# Mutations in an antibody Fv modelled against a DUF2285 protein

The starting design is an antibody Fv that sits across an acidic loop and neighbouring helical surface of a DUF2285 domain-containing protein from *Mesorhizobium* sp. Every structure and outcome here comes from computation, and nothing was measured.

Target: MEDEDWIDNEAPELAGVTPYDVAHFPTYVVLLMAQDKGIDWRKVARATLNIDPERQPERARRVWASHLARARWLATSGCDRLRSDLLQ

Starting design: VH: QVQLVQSGAEVRKPGASVTVSCKTSGYTVTKENIVWVRQAPGQGLEWMGVILFKNGFSYFAQKFKGRVTLTRDTSTSTVFMELSSLRSDDTAIYYCAREYFFKYGGRTVSSLDFWGQGTLVTVSS VL: DIVMTQSPLSLPVTPGEAASISCRSSQSVQNSKGTNVLDWYLQKPGQSPQLLIYLVSKRYTGVPHRFSGSGSGTEFTLKISRVEAEDVGVYYCMQNVDFPTFGQGTKVEIK

This is the structural model for those sequences.
């Protein structure tokens, strides 16, 4: 059976845009928008990352935090495409 | 049997646009993407862009930004690449390829595991 | 972008002899877990490219054992232990740790 866990436990930390980043660009946009609106990270983990924060609290926090940090880095310095799409 | 079947050869004049299609079959799309790669005569391979088949999000090499549009039709499992403002140095064989993701060592990585047959686009005055 | 440099660019071989193709990257192709994300593709005459080796050394389905890959970091090698006529074509390395880039290709031909 194919592995259906689409999201890694940690986002990439490389200086360049990776294929993983491109594949998760819609997720990054949602994470950034949810942060701007002050939405509770537990709701975001459940709805966007498909991780139950009550059953896997440490994983949910780690995945959310790392992918949000990656999205911020891409939006501010790492990816003109993501920055441009967010300004739309 | 995974197959990517591309549309036929095209001839265009400089300044025109061209659209190449890539029809996929033999698999159910889950997380696979379609990458476009071109090859000018006697030259190597050049990565152009990728489209996420499930949602239509696309990402391009800087060189092609603004001239390439990628779209998809999920009902026919087909991806379309449009290249506009054609120049003579756009003459190339254009390939679509499947980007397949898998986990290794705790990270998701990808390879281009199946390729279309290629579409020659000739731009001449 | 990570620049991939192959050598030699042309490699004439006698059938039955070994062939060795080098690929060097301008930066490490290792991801954060130490995996080298480097593939080899073969484009036979008149055909589209095909995946040959992934993750440096793993043979894709149906690839003969005479093909082997090795290397780490910035230096990689593809070896063909005994070249056969069907092995002619252009071999490309590609890194996919970052924005994907190809080497310029090595043309293997029978002399």
């Amino acid at each position: 059976m194919e592995d259906e866990d689409w999201i890694d436990n940690e986002a990439p930390e490389l200086a360049g845009v990776t294929p993983y980043d491109v594949a998760h660009f819609p997720t990054y946009v949602v994470l950034l928008m949810a942060q701007d609106k002050g939405i509770d990270w537990r709701k975001v983990a459940r709805a966007t990352l498909n991780i139950d924060p009550e059953r896997q609290p440490e994983r949910a926090r780690r995945v959310w935090a790392s992918h949000l940090a990656r999205a911020r880095w891409l939006a501010t310095s790492g990816c003109d495409r993501l920055r441009s799409d967010l300004l739309q | 049997q995974v197959q990517l079947v591309q549309s036929g050869a095209e001839v265009r004049k400089p300044g025109a646009s061209v659209t190449v299609s890539c029809k996929t079959s033999g698999y159910t799309v889950t997380k696979e993407n379609i990458v476009w790669v071109r090859q000018a005569p006697g030259q190597g391979l050049e990565w152009m862009g990728v489209i996420l088949f499930k949602n239509g999000f696309s990402y391009f090499a800087q060189k092609f930004k603004g001239r390439v549009t990628l779209t998809r039709d999920t009902s026919t499992s087909t991806v379309f690449m449009e290249l506009s403002s054609l120049r003579s140095d756009d003459t190339a064989i254009y390939y679509c390829a499947r980007e397949y993701f898998f986990k290794y060592g705790g990270r998701t990585v990808s390879s281009l595991d199946f390729w279309g047959q290629g579409t020659l686009v000739t731009v001449s005055s | 972008d990570i620049v991939m440099t192959q050598s030699p660019l042309s490699l004439p071989v006698t059938p039955g002899e070994a062939a060795s193709i080098s690929c060097r990257s301008s930066q490490s192709v290792q991801n954060s877990k130490g995996t080298n994300v480097l593939d080899w593709y073969l484009q036979k005459p008149g055909q589209s490219p095909q995946l040959l080796i992934y993750l440096v050394s793993k043979r894709y389905t149906g690839v003969p054992h005479r093909f082997s890959g090795s290397g780490s970091g910035t230096e990689f090698t593809l070896k063909i232990s005994r070249v056969e006529a069907e092995d002619v074509g252009v071999y490309y390395c590609m890194q996919n740790v970052d924005f994907p880039t190809f080497g310029q290709g090595t043309k293997v031909e029978i002399k």

Numbering is sequential along each chain. Heavy CDR-H2 covers the target's Val22, Ala23, Phe25, Pro26 and Arg81. CDR-H3 lies against target Trp6, Pro19 and Tyr20 and makes polar contacts from Asp5 to Ala11, while light CDR-L3 meets target Gly16 and Val17. Each design is compared with the baseline, the best design up to that point.

## 1. Heavy 100

Lysine in place of heavy Tyr100 is predicted to weaken binding. The tyrosine has no lasting target contact, yet the mutant cannot be placed reliably. The ring may help shape CDR-H3.

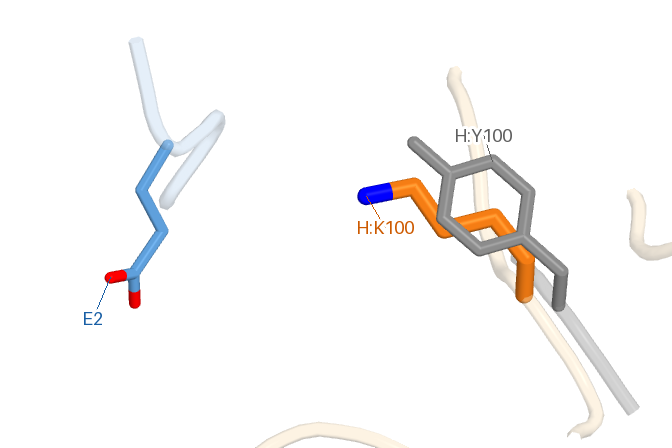
Lysine in place of heavy Tyr100 with target Glu2, showing the old side chain in gray, the new in orange and the target in blue. Here and below, any dashes link polar atoms that lie close in one sampled model; the description keeps to bonds found in a majority of the models.

## 2. Heavy 59 and 106

With phenylalanine in place of heavy Tyr59 and alanine in place of heavy Gly106, the modelled interface deteriorates sharply. Tyr59 rests on target Val17, Val22 and Arg81, while Gly106 grazes Asp8. The mutant's placement is uncertain, and either the lost hydroxyl or a stiffer loop could be responsible.

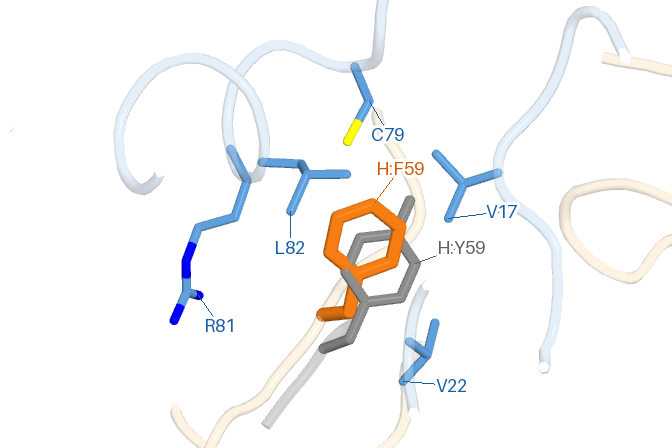
Phenylalanine in place of heavy Tyr59, with target Val17, Val22 and Arg81.

## 3. Heavy 52 and 100

Phenylalanine in place of heavy Leu52, with histidine in place of heavy Tyr100, is expected to reduce affinity greatly. No dependable binding mode emerges. A ring might crowd target Ala23 and Pro26, where the leucine fits, but replacing Tyr100 may also contribute.

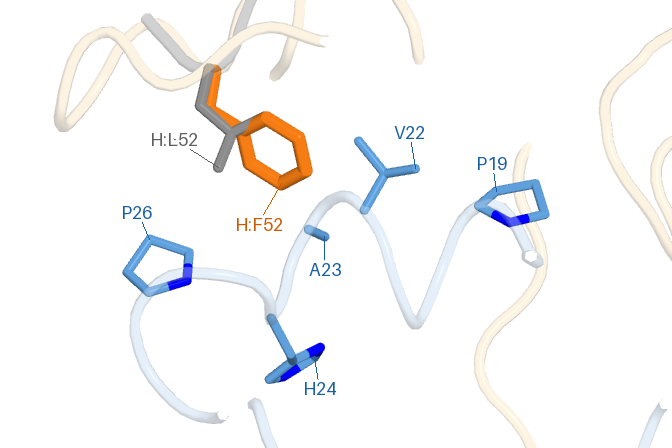
Phenylalanine in place of heavy Leu52, overlaid on the earlier pose with target Ala23 and Pro26.

## 4. Heavy 57 and 110

Leucine in place of heavy Phe57 and asparagine in place of heavy Ser110 are together predicted to diminish binding severely. Phe57 lies against target Phe25, and Ser110 skims Pro19. Losing the aromatic pairing is a plausible cause, though the mutant's geometry is unresolved.

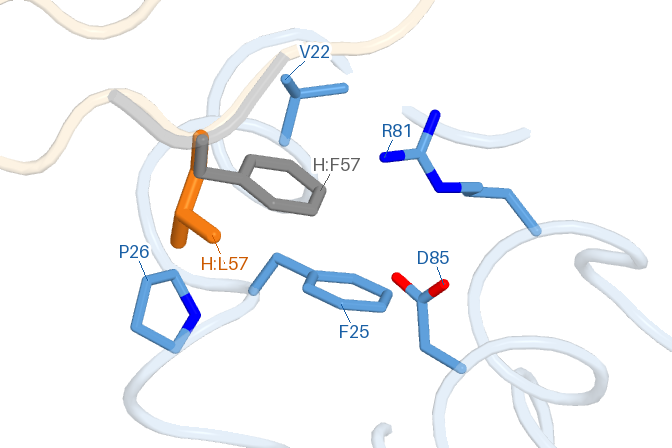
Leucine in place of heavy Phe57, overlaid on the earlier pose with target Val22, Phe25 and Arg81.

## 5. Light 98

Proline in place of light Asp98 is expected to reduce affinity. The aspartate touches target Gly16, whereas the mutant has no trustworthy placement. Proline may distort the backbone beside light Phe99, which hydrogen-bonds to target Val17.

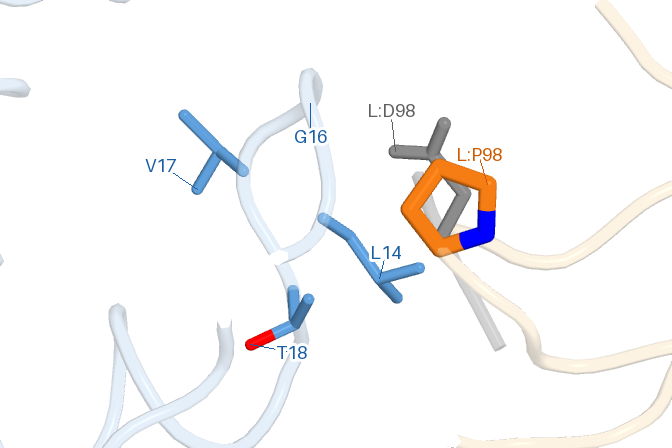
Proline in place of light Asp98, with target Leu14, Gly16 and Val17.

## 6. Heavy 101 and 108

With tyrosine in place of heavy Phe101 and isoleucine in place of heavy Thr108, binding is predicted to weaken drastically. Phe101 contacts target Trp6, Pro19 and Ala23, while Thr108 touches Tyr20 and hydrogen-bonds to Asp8 through backbone and side chain. Isoleucine lacks that hydroxyl and tyrosine adds one to a nonpolar patch. The mutant's pose is too uncertain to interpret.

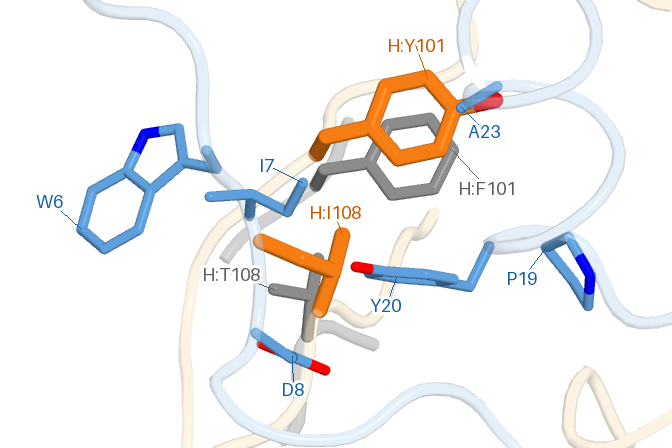
Tyrosine in place of heavy Phe101 and isoleucine in place of heavy Thr108, with target Trp6, Asp8, Pro19 and Tyr20.

## 7. Heavy 58

Glutamine in place of heavy Ser58 leaves predicted binding essentially unchanged. Both residues hydrogen-bond to target Arg81 through their backbone, so the side chain probably matters little. Serine stays.

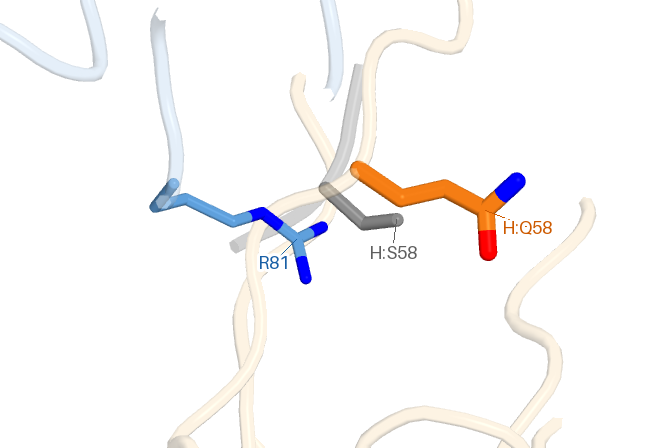
Glutamine in place of heavy Ser58, with target Arg81.

## 8. Light 98

Methionine in place of light Asp98 is predicted to boost binding greatly. It keeps the contact with target Gly16 and reaches Leu14, while heavy Lys103 gains a hydrogen bond to the target's Asp5 backbone. A nonpolar side chain probably suits this uncharged patch better than a carboxylate, especially on an acidic target. This design becomes the baseline.

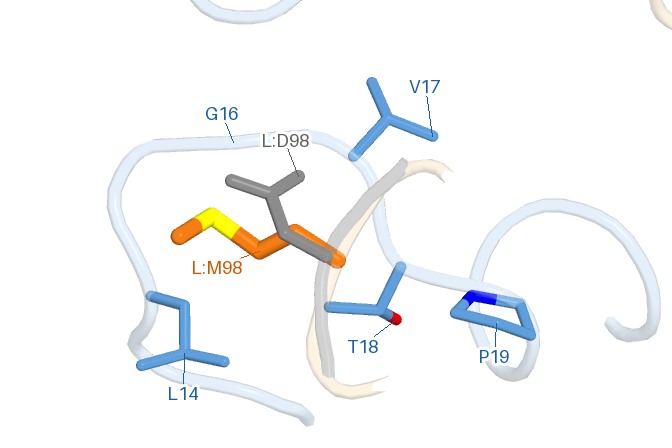
Methionine in place of light Asp98, with target Leu14 and Gly16.

## 9. Light 98

Valine in place of light Met98 makes little difference to expected affinity. It also contacts target Leu14 and Gly16, suggesting that nonpolar character matters more than length. Methionine is retained.

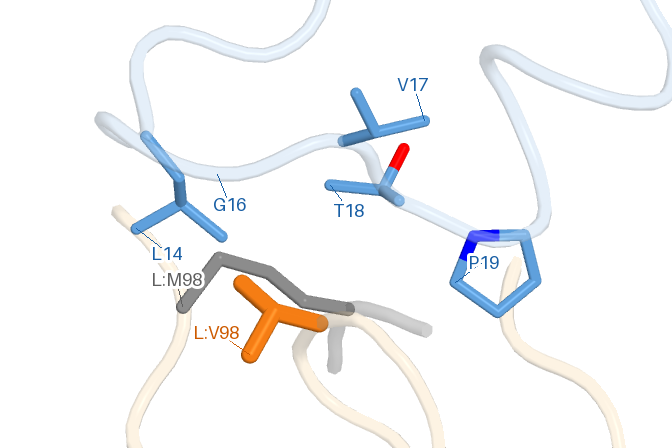
Valine in place of light Met98, with target Leu14 and Gly16.

## 10. Light 96 and 99

With serine in place of light Asn96 and glutamine in place of light Phe99, the modelled interface improves. Position 96 still just brushes target Pro19, and position 99 keeps its backbone bond to Val17. Heavy Lys103 and Arg107 gain salt bridges to target Asp8, while Arg107 loses contacts with Glu10 and Ala11 and light Met98 leaves Leu14. The benefit may be indirect and cannot be assigned to either mutation. Both enter the baseline.

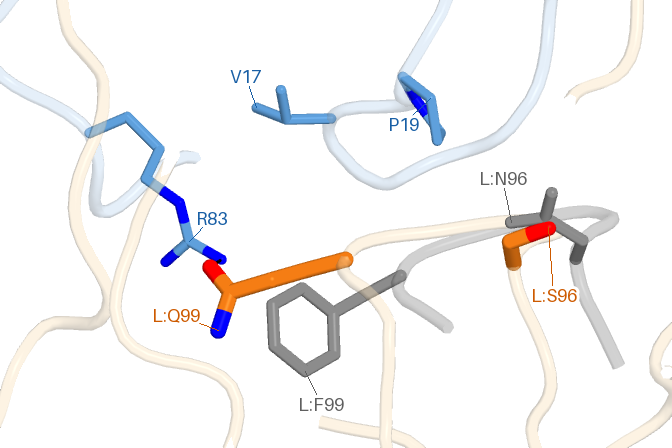
Serine in place of light Asn96 and glutamine in place of light Phe99, with target Val17 and Pro19.

## 11. Heavy 101

Proline in place of heavy Phe101 is expected to reduce affinity steeply. The position loses target Trp6, Pro19 and Ala23, the Fv shifts, and heavy Lys103 releases Asp8. A new salt bridge from heavy Lys65 to target Asp80 does not compensate. The ring probably anchors CDR-H3, although proline may also bend the loop.

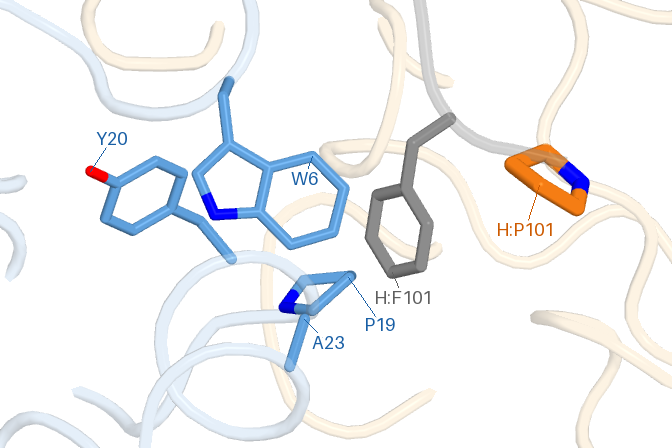
Proline in place of heavy Phe101, with target Trp6, Pro19 and Ala23.

## 12. Heavy 99

Phenylalanine in place of heavy Glu99 is predicted to diminish binding. The ring presses on target Pro19, which glutamate scarcely reaches. However, heavy Arg107 moves from target Asp8 to Glu10, and heavy Thr108 loses a hydrogen bond to the Trp6 backbone. The added bulk may disturb CDR-H3.

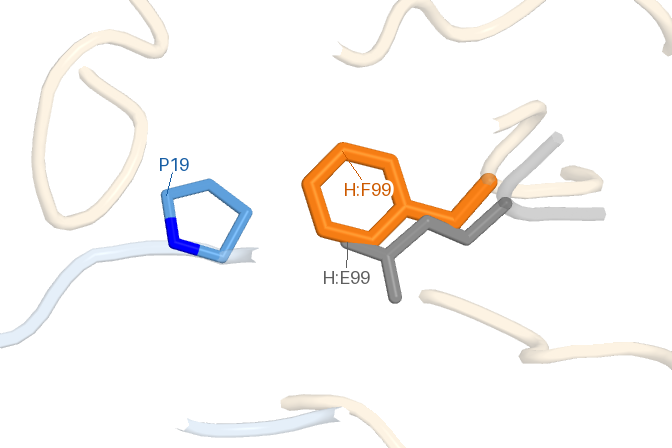
Phenylalanine in place of heavy Glu99, with target Pro19.

## 13. Heavy 57 and 101

With alanine in place of heavy Phe57 and tyrosine in place of heavy Phe101, the modelled interface deteriorates markedly. Alanine gives up target Val22 and Phe25, whereas tyrosine preserves the contacts with Trp6, Pro19 and Ala23. This points toward position 57, but heavy Lys103, Arg107 and Thr108 also lose contacts, so the tyrosine may share responsibility.

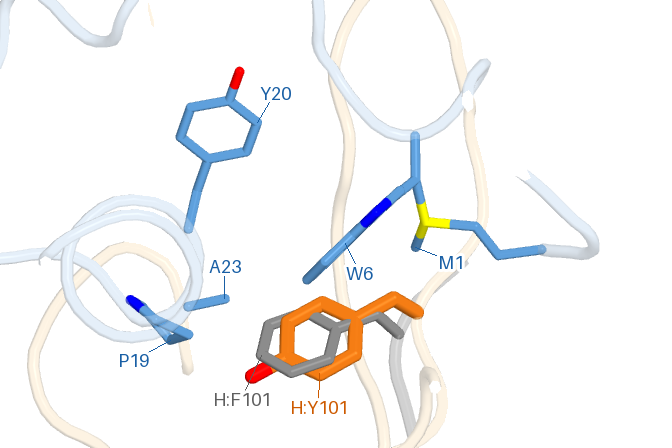
Tyrosine in place of heavy Phe101, with target Trp6, Pro19 and Ala23.

## 14. Heavy 33 and light 32

Histidine in place of heavy Asn33, with asparagine in place of light Ser32, is expected to enhance affinity. Histidine settles against target Ala23, which Asn33 only grazes, as heavy Phe101 withdraws from it. Light Asn32 contacts target Glu13 and Leu14 and hydrogen-bonds to the Glu13 backbone, where serine has no stable contact. Heavy Arg107 turns from target Asp8 toward Glu10 and Ala11. Either mutation could supply the gain, and both join the baseline.

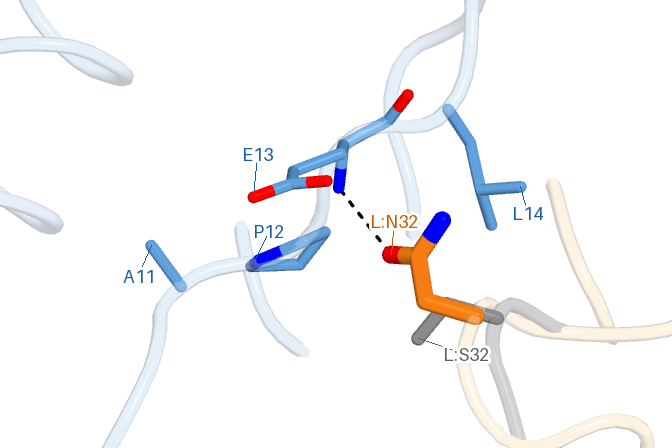
Asparagine in place of light Ser32, with target Glu13 and Leu14.

## 15. Heavy 52

Predicted binding holds steady with isoleucine in place of heavy Leu52. These similarly sized nonpolar side chains both meet target Ala23. Leucine stays.

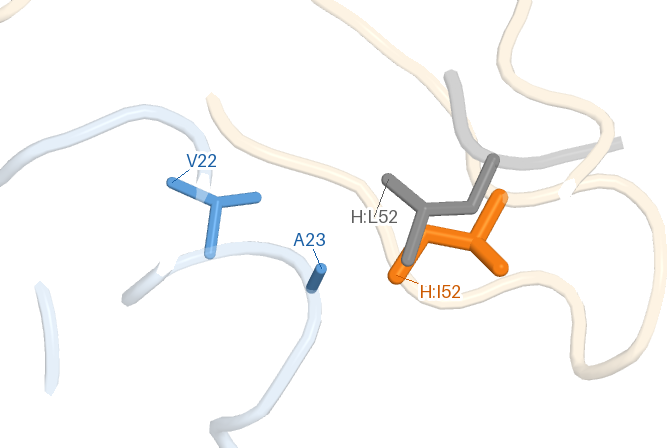
Isoleucine in place of heavy Leu52, with target Val22 and Ala23.

## 16. Heavy 52 and light 32

Glutamine in place of heavy Leu52 and serine in place of light Asn32 leave expected affinity about level. Glutamine still touches target Ala23 and adds hydrogen bonds to the Val22 and Ala23 backbone, while serine surrenders most contact with Glu13 and Leu14. The effects may cancel, or both may be small. The baseline stands.

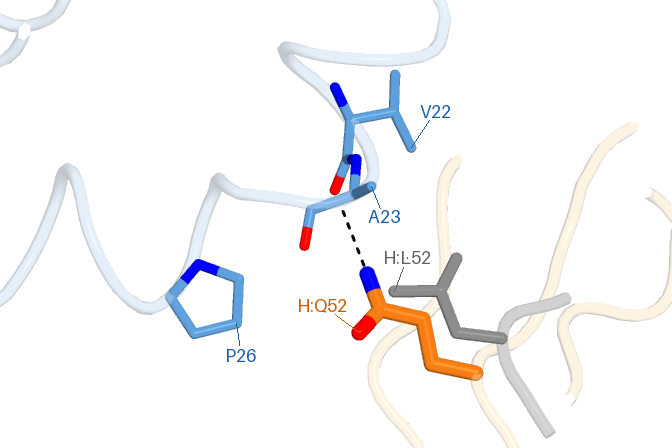
Glutamine in place of heavy Leu52, with target Val22 and Ala23.

## 17. Heavy 110

With methionine in place of heavy Ser110, the modelled interface is comparable to the baseline. Methionine covers target Pro19 more fully, but that extra contact brings no evident benefit, and serine is kept.

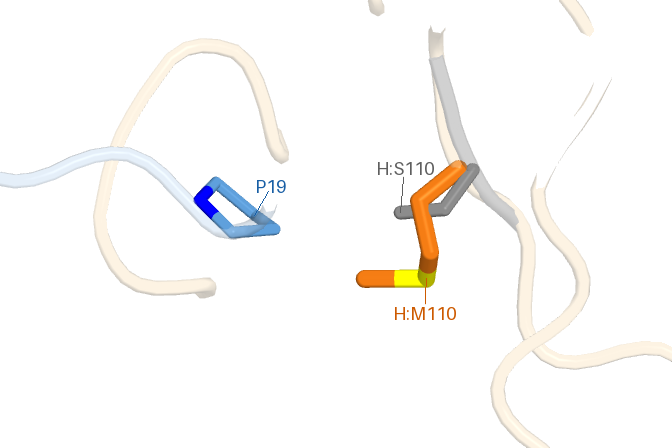
Methionine in place of heavy Ser110, with target Pro19.

## 18. Heavy 57 and 106

Methionine in place of heavy Phe57, with tyrosine in place of heavy Gly106, is predicted to weaken binding. Methionine keeps target Phe25 and reaches Pro26 but loses Val22 and Arg81. Tyrosine, like glycine, hardly meets target Asp8, and heavy Lys103 loses its salt bridge there. Either mutation could be responsible, and neither is kept.

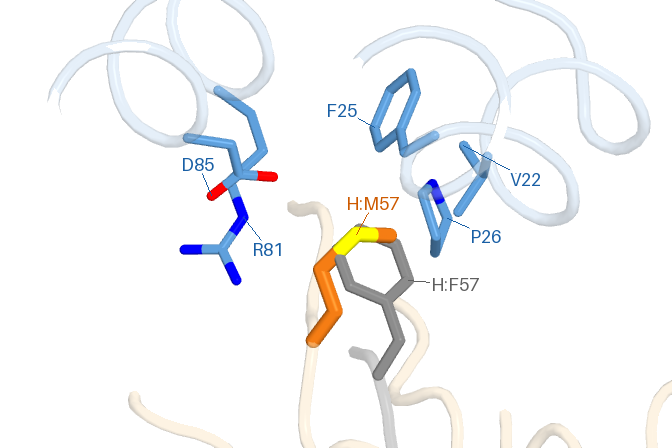
Methionine in place of heavy Phe57, with target Val22, Phe25, Pro26 and Arg81.

## The final design

Design 14 is the best overall, carrying heavy His33 and light Asn32, Ser96, Met98 and Gln99. Its interface is modelled with confidence, and it is predicted to bind far more strongly than the starting design.

Final design: VH: QVQLVQSGAEVRKPGASVTVSCKTSGYTVTKEHIVWVRQAPGQGLEWMGVILFKNGFSYFAQKFKGRVTLTRDTSTSTVFMELSSLRSDDTAIYYCAREYFFKYGGRTVSSLDFWGQGTLVTVSS VL: DIVMTQSPLSLPVTPGEAASISCRSSQSVQNNKGTNVLDWYLQKPGQSPQLLIYLVSKRYTGVPHRFSGSGSGTEFTLKISRVEAEDVGVYYCMQSVMQPTFGQGTKVEIK

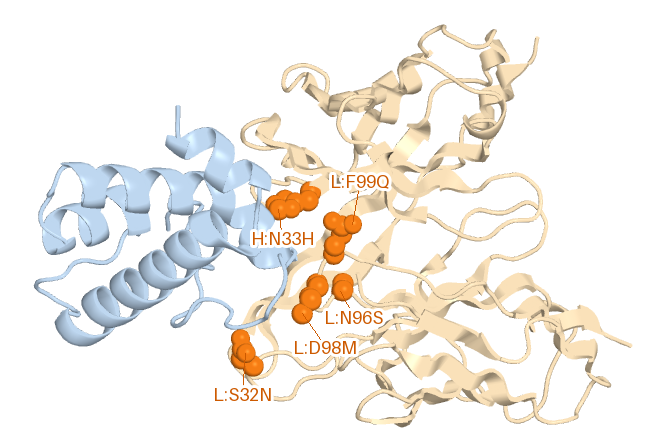
The final complex, with the target pale blue, the binder pale orange and side chains that differ from the start as orange spheres.

## What the predictions favor

The predictions favor a nonpolar core: heavy Phe101 against target Trp6 and Pro19, and heavy Phe57 and Tyr59 around Val22, although the latter pair were only changed alongside other mutations. The target's acidic loop is met by positive heavy Lys103 and Arg107 and the hydroxyl of Thr108.

The clearest gain comes from methionine or valine at light 98, beside target Gly16. Heavy His33 with light Asn32, and light Ser96 with Gln99, are favored as pairs. Heavy 58 and light 99 bind through their backbones and accept different side chains, while heavy 52 tolerates leucine or isoleucine.

The predictions disfavor aspartate at light 98, proline there or at heavy 101, phenylalanine at heavy 99, and replacing heavy Tyr100 despite its lack of steady contact. Extra packing on target Pro19 alone offers no predicted advantage.